# Fitting a nanobody to a mixed surface on a bacterial orphan protein

A surface that mixes charged, polar and hydrophobic groups poses a chemical problem: a binder must cover the greasy parts without stranding the polar ones away from water. The target here, a bacterial orphan protein or one domain of it, offered such a site across its helices, strands and loops. All structures and binding outcomes below are computational predictions and were not measured in a laboratory.

Target: MIPVETDGFRFEFSDAIAAFVFDEKDRTKATFHGVPMKGVDVVAEFDEAYVYIEIKDYDAELASTYDVNTYSTNEELKEKRKAFKWLKNYLKYKYRDSYLYRHAEDKVEKPIHYICLLTFDNALNSKFTKGLQQELPIGRKSRRWNKSLAQSCRVLNIERWNLNFPKWPVSKVA

Starting nanobody: QVQLVETGGGLVQPGGSLRLSCTASGFDVSYNAPTWYRQAPGKQRELVAVIQVVGNRTNYTDSVRGRFTISRDNTKNMVYLQMNSLKPEDTAVYYCNVNDDESWGQGTQVTVSS

Computed backbone of the complex, before any changes:
Amino acid sequence: MIPVETDGFRFEFSDAIAAFVFDEKDRTKATFHGVPMKGVDVVAEFDEAYVYIEIKDYDAELASTYDVNTYSTNEELKEKRKAFKWLKNYLKYKYRDSYLYRHAEDKVEKPIHYICLLTFDNALNSKFTKGLQQELPIGRKSRRWNKSLAQSCRVLNIERWNLNFPKWPVSKVA
Amino acid sequence: QVQLVETGGGLVQPGGSLRLSCTASGFDVSYNAPTWYRQAPGKQRELVAVIQVVGNRTNYTDSVRGRFTISRDNTKNMVYLQMNSLKPEDTAVYYCNVNDDESWGQGTQVTVSS
């Protein structure tokens, strides 16, 4: 079992080979990179795969900013769509830069699964899952490729994470 | 657009078996976490079984563990639920999903009654 604590959350990976904070911000640690590239928050390695994890914790007010399912006016919806699109793009490039960085480390030899832990309700996270799956090249998207760049992509909240991965429980630290 | 069609439900005696099938379109079951849910009258929809995308690991709610088996056929884009040793408490409408709260099929009724 390997614990990882970051961004206000604690993960417990019962069967990981390795798990660590990938986008390390503490300049005193050996894992600090200083390269001007985006990075996911956690990388976990298993026998059969890598898992990249991005974490965003939103309170109810901030979550409403992105909630295209709930609006009173067309103008409000328009603003929420802009925010939704921005966050979707941000998550996409978190993955792409992380992959590129890991490619430079020669650590993309296993299938890679991207999971975004966002504290939105299930309906909103479902829209983000669909949107992100349309923009990332899940599986082999080109017949010229010898390998997939991303094997899967999902957006889950804490409840759905713990239901889907009971051997990798996640909890808020404080 | 995701479309989900559940089949295989019916009336069965306690201790009996059923196999549910789910056909998915507009969605690839190999890249997502296929899931079965159920909803009994007057209750909220609850998760029954899931296939995790990482390593094809399966998980079950405690009340069905050891009796139900979730599986998939990626070439047919289908998901299955084998239900053995059925109990009256398993009576519900069963739904398959891929964690898409906006797209649900009609479900398939399972009734366990003597």

Numbering runs sequentially along each chain and follows no antibody scheme. In the starting model, the binder's CDR1 lay against target I138, G139 and Q151. CDR2 covered a hydrophobic patch including target V51, F165 and W168, while acidic CDR3 residues paired with target K127, K130 and R160. Each variant was built on the running best, and its edits were kept only if it improved on that design.

## 1. Y31F + G55N

The calculation disfavored Y31F + G55N. In the binder, Y31 had rested against target I138, G139 and Q151, and G55 had grazed target E48. The edits removed a hydroxyl and replaced a flexible glycine, but no reliable pose emerged to show which mattered.

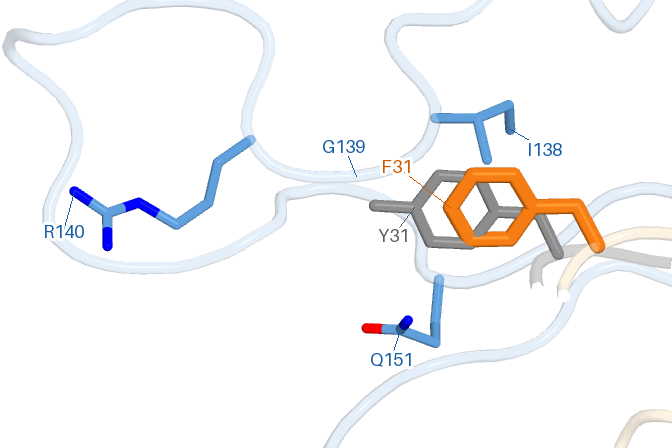
Y31F near target I138, G139, R140 and Q151, with the old side chain gray, the new one orange and target residues blue. These views use one predicted model apiece and draw its polar contacts as dashes; the text goes by what most predictions agree on, which may be fewer bonds.

## 2. N32S + D100E

N32S + D100E was predicted to weaken binding. Binder N32 had hydrogen-bonded to target Q133, and binder D100 had formed a salt bridge with target K130. Both edits preserved polarity but changed reach, which may have misaligned these pairs, although the pose was too uncertain to tell.

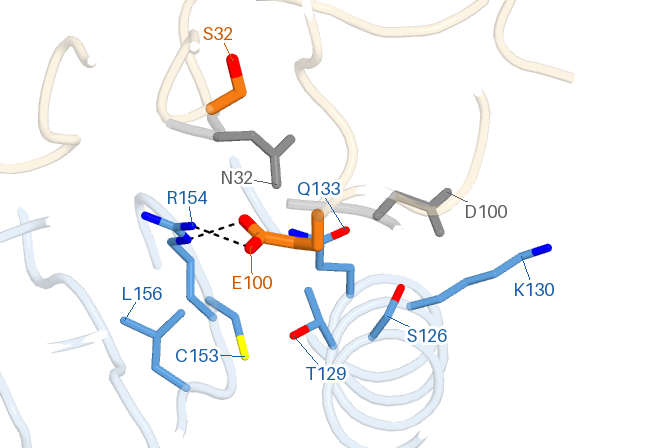
D100E and N32S among target S126, T129, K130, Q133 and R154.

## 3. S30E + Y31H

The calculation favored S30E + Y31H, which became the running best. Binder H31 sat against target I138, G139 and Q151 as the tyrosine had, so a smaller, polar ring could fill this place. Neither serine nor glutamate at position 30 held a steady contact, and binder V50 lost touch with target N164. The contacts did not explain the gain.

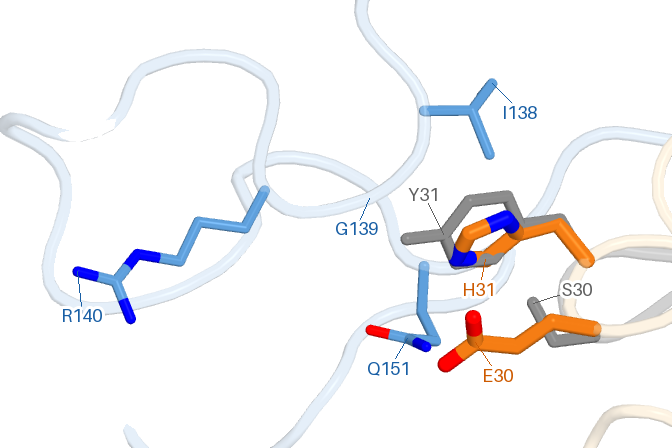
Y31H and S30E beside target I138, G139, R140 and Q151.

## 4. N32D + D101F

Weaker binding was predicted for N32D + D101F. Binder D32 retained the hydrogen bond to target Q133. Binder D101, however, had touched target N122, made a backbone hydrogen bond with S126 and formed a salt bridge with R160, whereas F101 merely brushed S126. A phenyl ring cannot balance arginine's charge, making this edit the likelier cause.

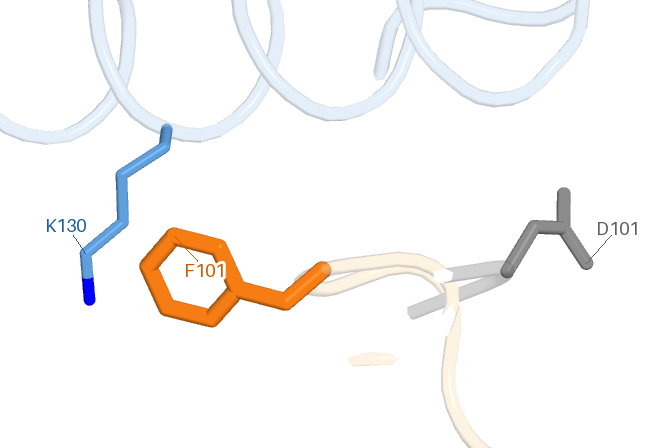
D101F near target K130, with the old binder laid onto the new pose.

## 5. Q52E + V54P

Q52E + V54P was strongly disfavored by the calculation. Binder Q52 had lain against target N164 and F165, hydrogen-bonding to the N164 backbone, while binder V54 had nestled among target V51, H113 and W168. Glutamate lacks glutamine's hydrogen-bond donor, and proline constrains the backbone. Either could have unsettled CDR2, but the variant had no dependable pose.

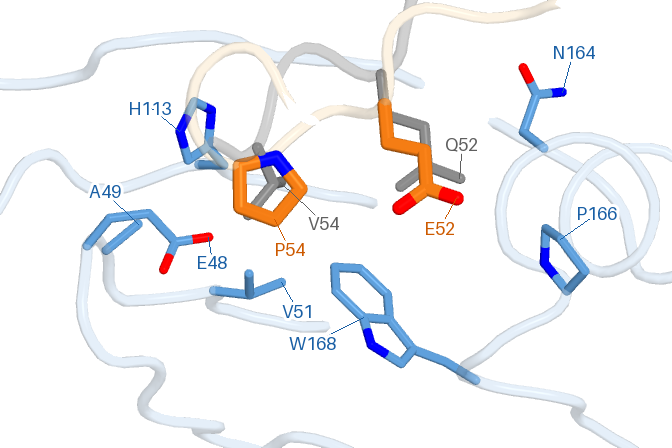
V54P and Q52E with target V51, H113, N164, P166 and W168.

## 6. Q52R + R57S

The calculation predicted much weaker binding for Q52R + R57S. Binder position 52 exchanged its neutral amide at target N164 for a long cation. Binder R57 had formed salt bridges with target D15 and E48, which serine cannot do. These explanations remained tentative because the complex could not be modelled with confidence.

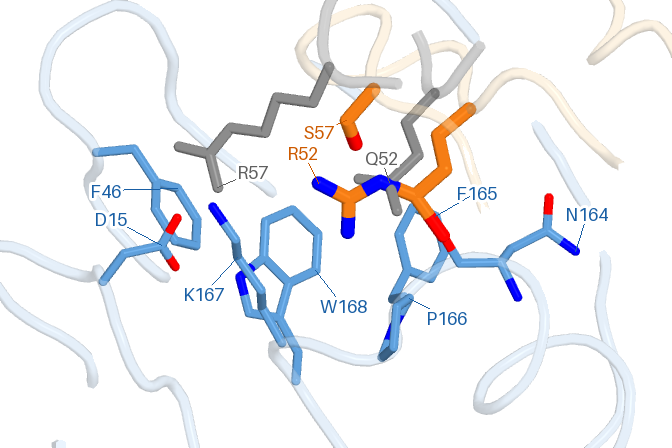
Q52R and R57S near target D15, F46, N164, F165 and W168.

## 7. F27W + N32R

F27W + N32R was disfavored by the calculation. In the running best, binder F27 leaned on target K130 and binder N32 bonded to target Q133. Arginine may have brought unwelcome positive charge to this basic region, or tryptophan may have fitted poorly. The uncertain pose left both possibilities open.

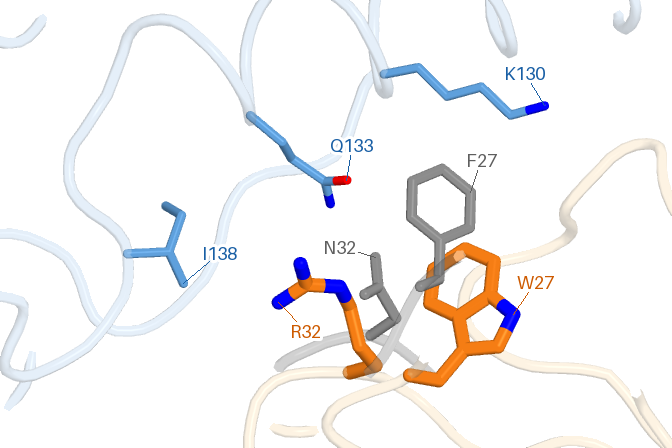
F27W and N32R near target K130, Q133 and I138.

## 8. N32Y + N59A

N32Y + N59A was predicted to strengthen binding greatly and became the running best. Binder Y32 kept the hydrogen bond to target Q133 and added packing against Q133 and R154. Tyrosine plausibly suited this spot because it combines a polar tip with a broad ring. Binder A59 still touched target P166.

Elsewhere, binder E30 and H31 gained hydrogen bonds to target Q151, while binder Y37 lost its bond to target R160. Neither edit could be credited alone.

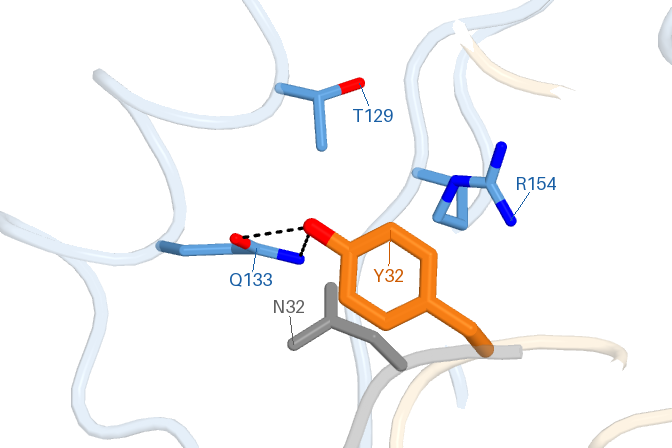
N32Y beside target T129, Q133 and R154.

## 9. V54P + A59N

A large loss of binding was predicted for V54P + A59N, for which no trustworthy pose was found. Binder V54 had contacted target H113 and W168, and binder A59 had met target P166. Since earlier running bests had accommodated N59, the proline was the stronger suspect.

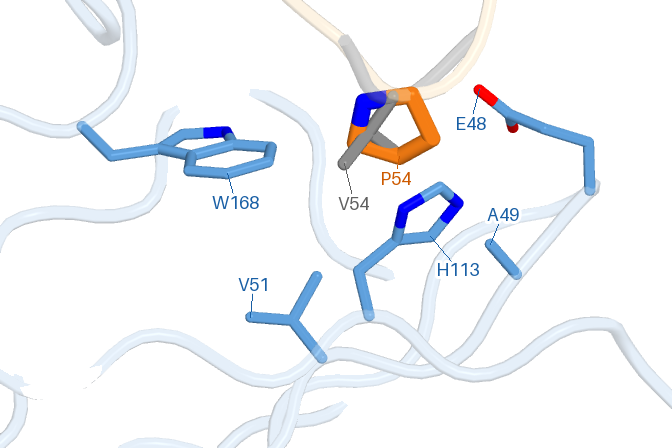
V54P among target E48, A49, V51, H113 and W168.

## 10. E30D + Y32D + G55Y

The calculation strongly disfavored E30D + Y32D + G55Y. The edits shortened the binder side chain that reached target Q151, removed the ring lying against target Q133 and R154, and added bulk near target E48. Without a reliable pose, their effects could not be separated.

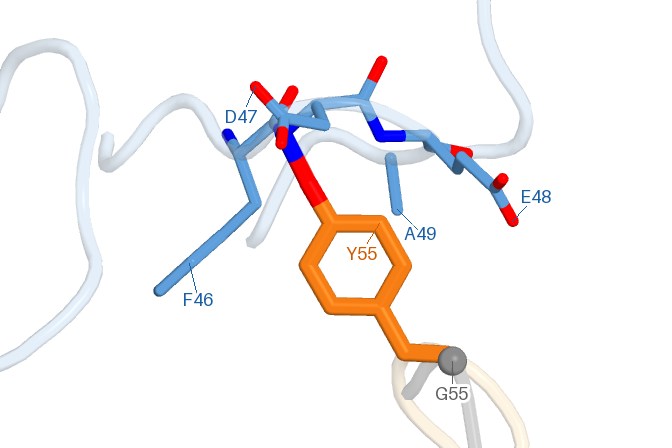
G55Y beside target F46, D47, E48 and A49.

## 11. Y32N + V53P + A59N

Y32N + V53P + A59N was favored by the calculation and became the running best. Binder N32 gave up the tyrosine's packing but held its bond to target Q133. Binder N59 stayed against target P166 and hydrogen-bonded to the L163 backbone. Binder V53 had touched target F165, whereas P53 settled against H113 and S152.

The two reversions undid variant 8, leaving V53P as the only difference from variant 3. The gain over that earlier design therefore belonged to the proline, which may have held CDR2 in a shape suited to the target's strands.

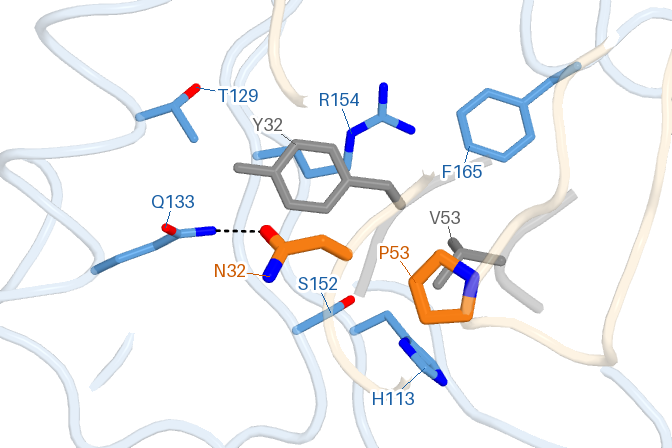
V53P and Y32N with target H113, Q133, S152, R154 and F165.

## 12. Q52E + V54P + R57I

Q52E + V54P + R57I was predicted to weaken binding sharply. Binder E52 replaced a hydrogen bond to target R154 with a salt bridge but lost the bond to the N164 backbone. Binder P54 exchanged target V51 for F165. Binder I57 lay against target F165, K167 and W168, giving up the salt bridges to D15 and E48. The new contacts apparently did not repay the losses.

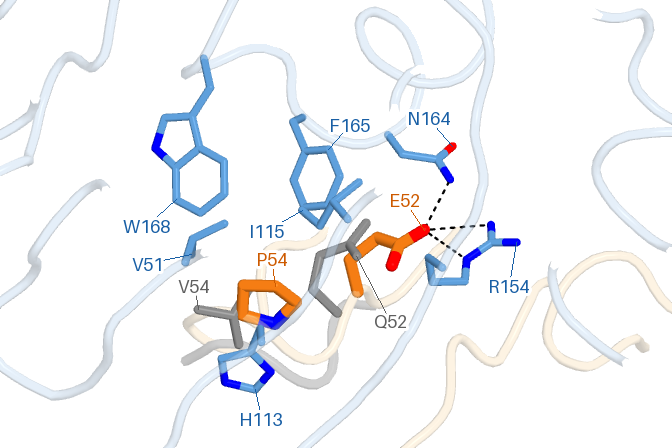
V54P and Q52E among target V51, H113, R154, N164, F165 and W168.

## 13. Q52E + V54P + G55L

The calculation disfavored Q52E + V54P + G55L. Binder E52 again lost the backbone bond to target N164, and binder P54 again lost target V51. Binder L55 reached target F46, E48 and W168, but binder R57 no longer paired with E48. The added hydrophobic contact may have come at the expense of that salt bridge.

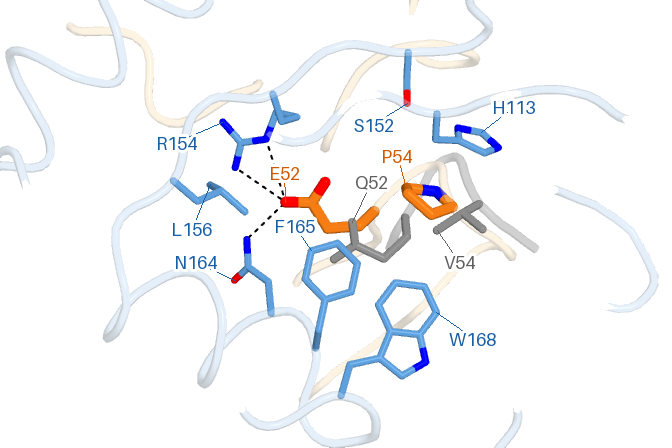
V54P and Q52E with target H113, R154, N164, F165 and W168.

## 14. E30G + G55R

Much weaker binding was predicted for E30G + G55R. Binder E30 had only skimmed target Q151, and G30 made no lasting contact. Binder R55 lay against target E48 without forming a salt bridge. These small contact changes did not account for so large a loss.

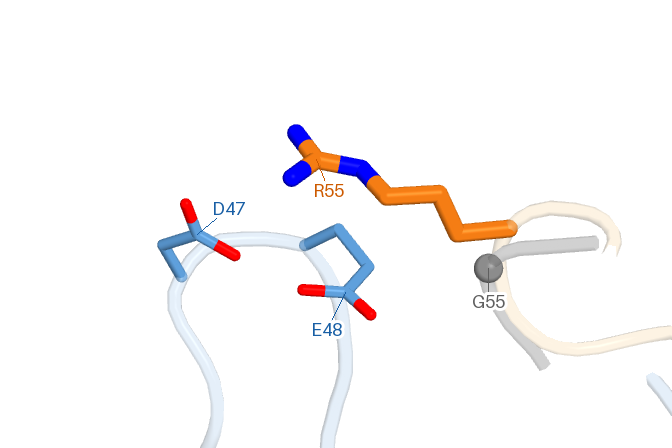
G55R beside target D47 and E48.

## 15. V54P + R57I

V54P + R57I was disfavored by the calculation. Binder P54 kept target H113 and W168 but lost V51. Binder I57 touched target F165 and W168, leaving D15 and E48 without their arginine partner. Variant 12 differed only by Q52E and fared worse still, suggesting that the glutamate carried its own cost in this background.

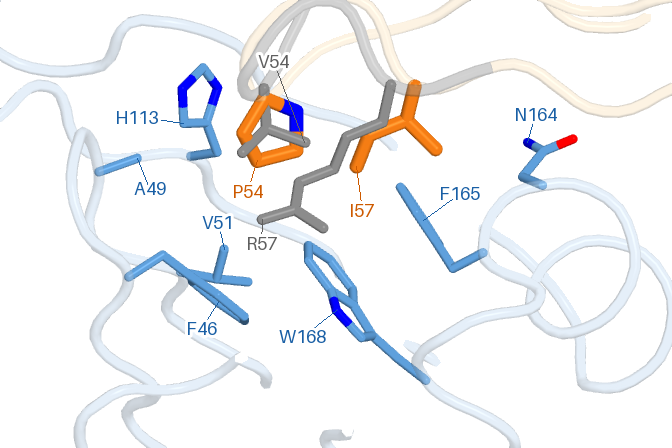
V54P and R57I near target F46, V51, H113, F165 and W168.

## What the target wants from a binder

Variant 11 was the best design overall. It differed from the start by S30E + Y31H + V53P and was predicted to bind far more strongly, with a confidently modelled interface.

Final nanobody: QVQLVETGGGLVQPGGSLRLSCTASGFDVEHNAPTWYRQAPGKQRELVAVIQPVGNRTNYTDSVRGRFTISRDNTKNMVYLQMNSLKPEDTAVYYCNVNDDESWGQGTQVTVSS

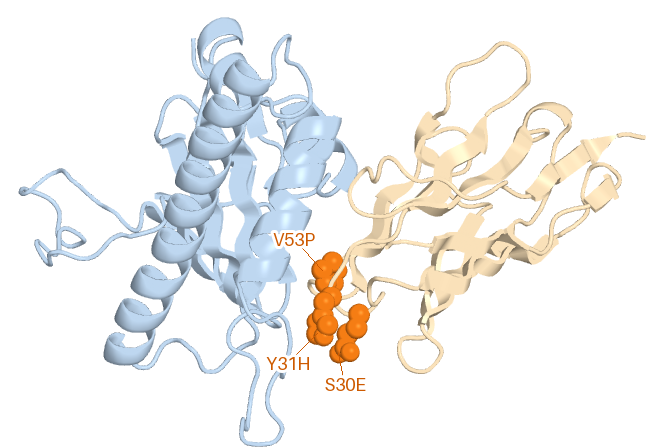
The final complex, with the target pale blue, the binder pale orange and side chains that differ from the start as orange spheres.

In the binder's CDR2, the predictions favored a neutral amide at 52 for target R154 and N164, proline at 53 against target H113 and S152, and valine at 54 among target V51, H113 and W168. They also favored retaining G55, with arginine at 57 to meet target D15 and E48. Binder N59 added a hydrogen bond to the target's L163 backbone.

In CDR1, the favored design placed histidine at 31 against target I138 and G139, alongside binder E30. Asparagine or tyrosine at 32 supplied a hydrogen bond to target Q133. CDR3 stayed acidic, although its pairings shifted, so that binder D100 ended up with target R160 and binder D101 with target K130.

The predictions argued against proline at binder position 54, charge at 52, larger residues at 55, and removal of the charges at 57 and 101. These edits were tested only in combinations, so each warning is provisional. Overall, the calculations favored refining the shape of CDR2 while preserving its polar partnerships.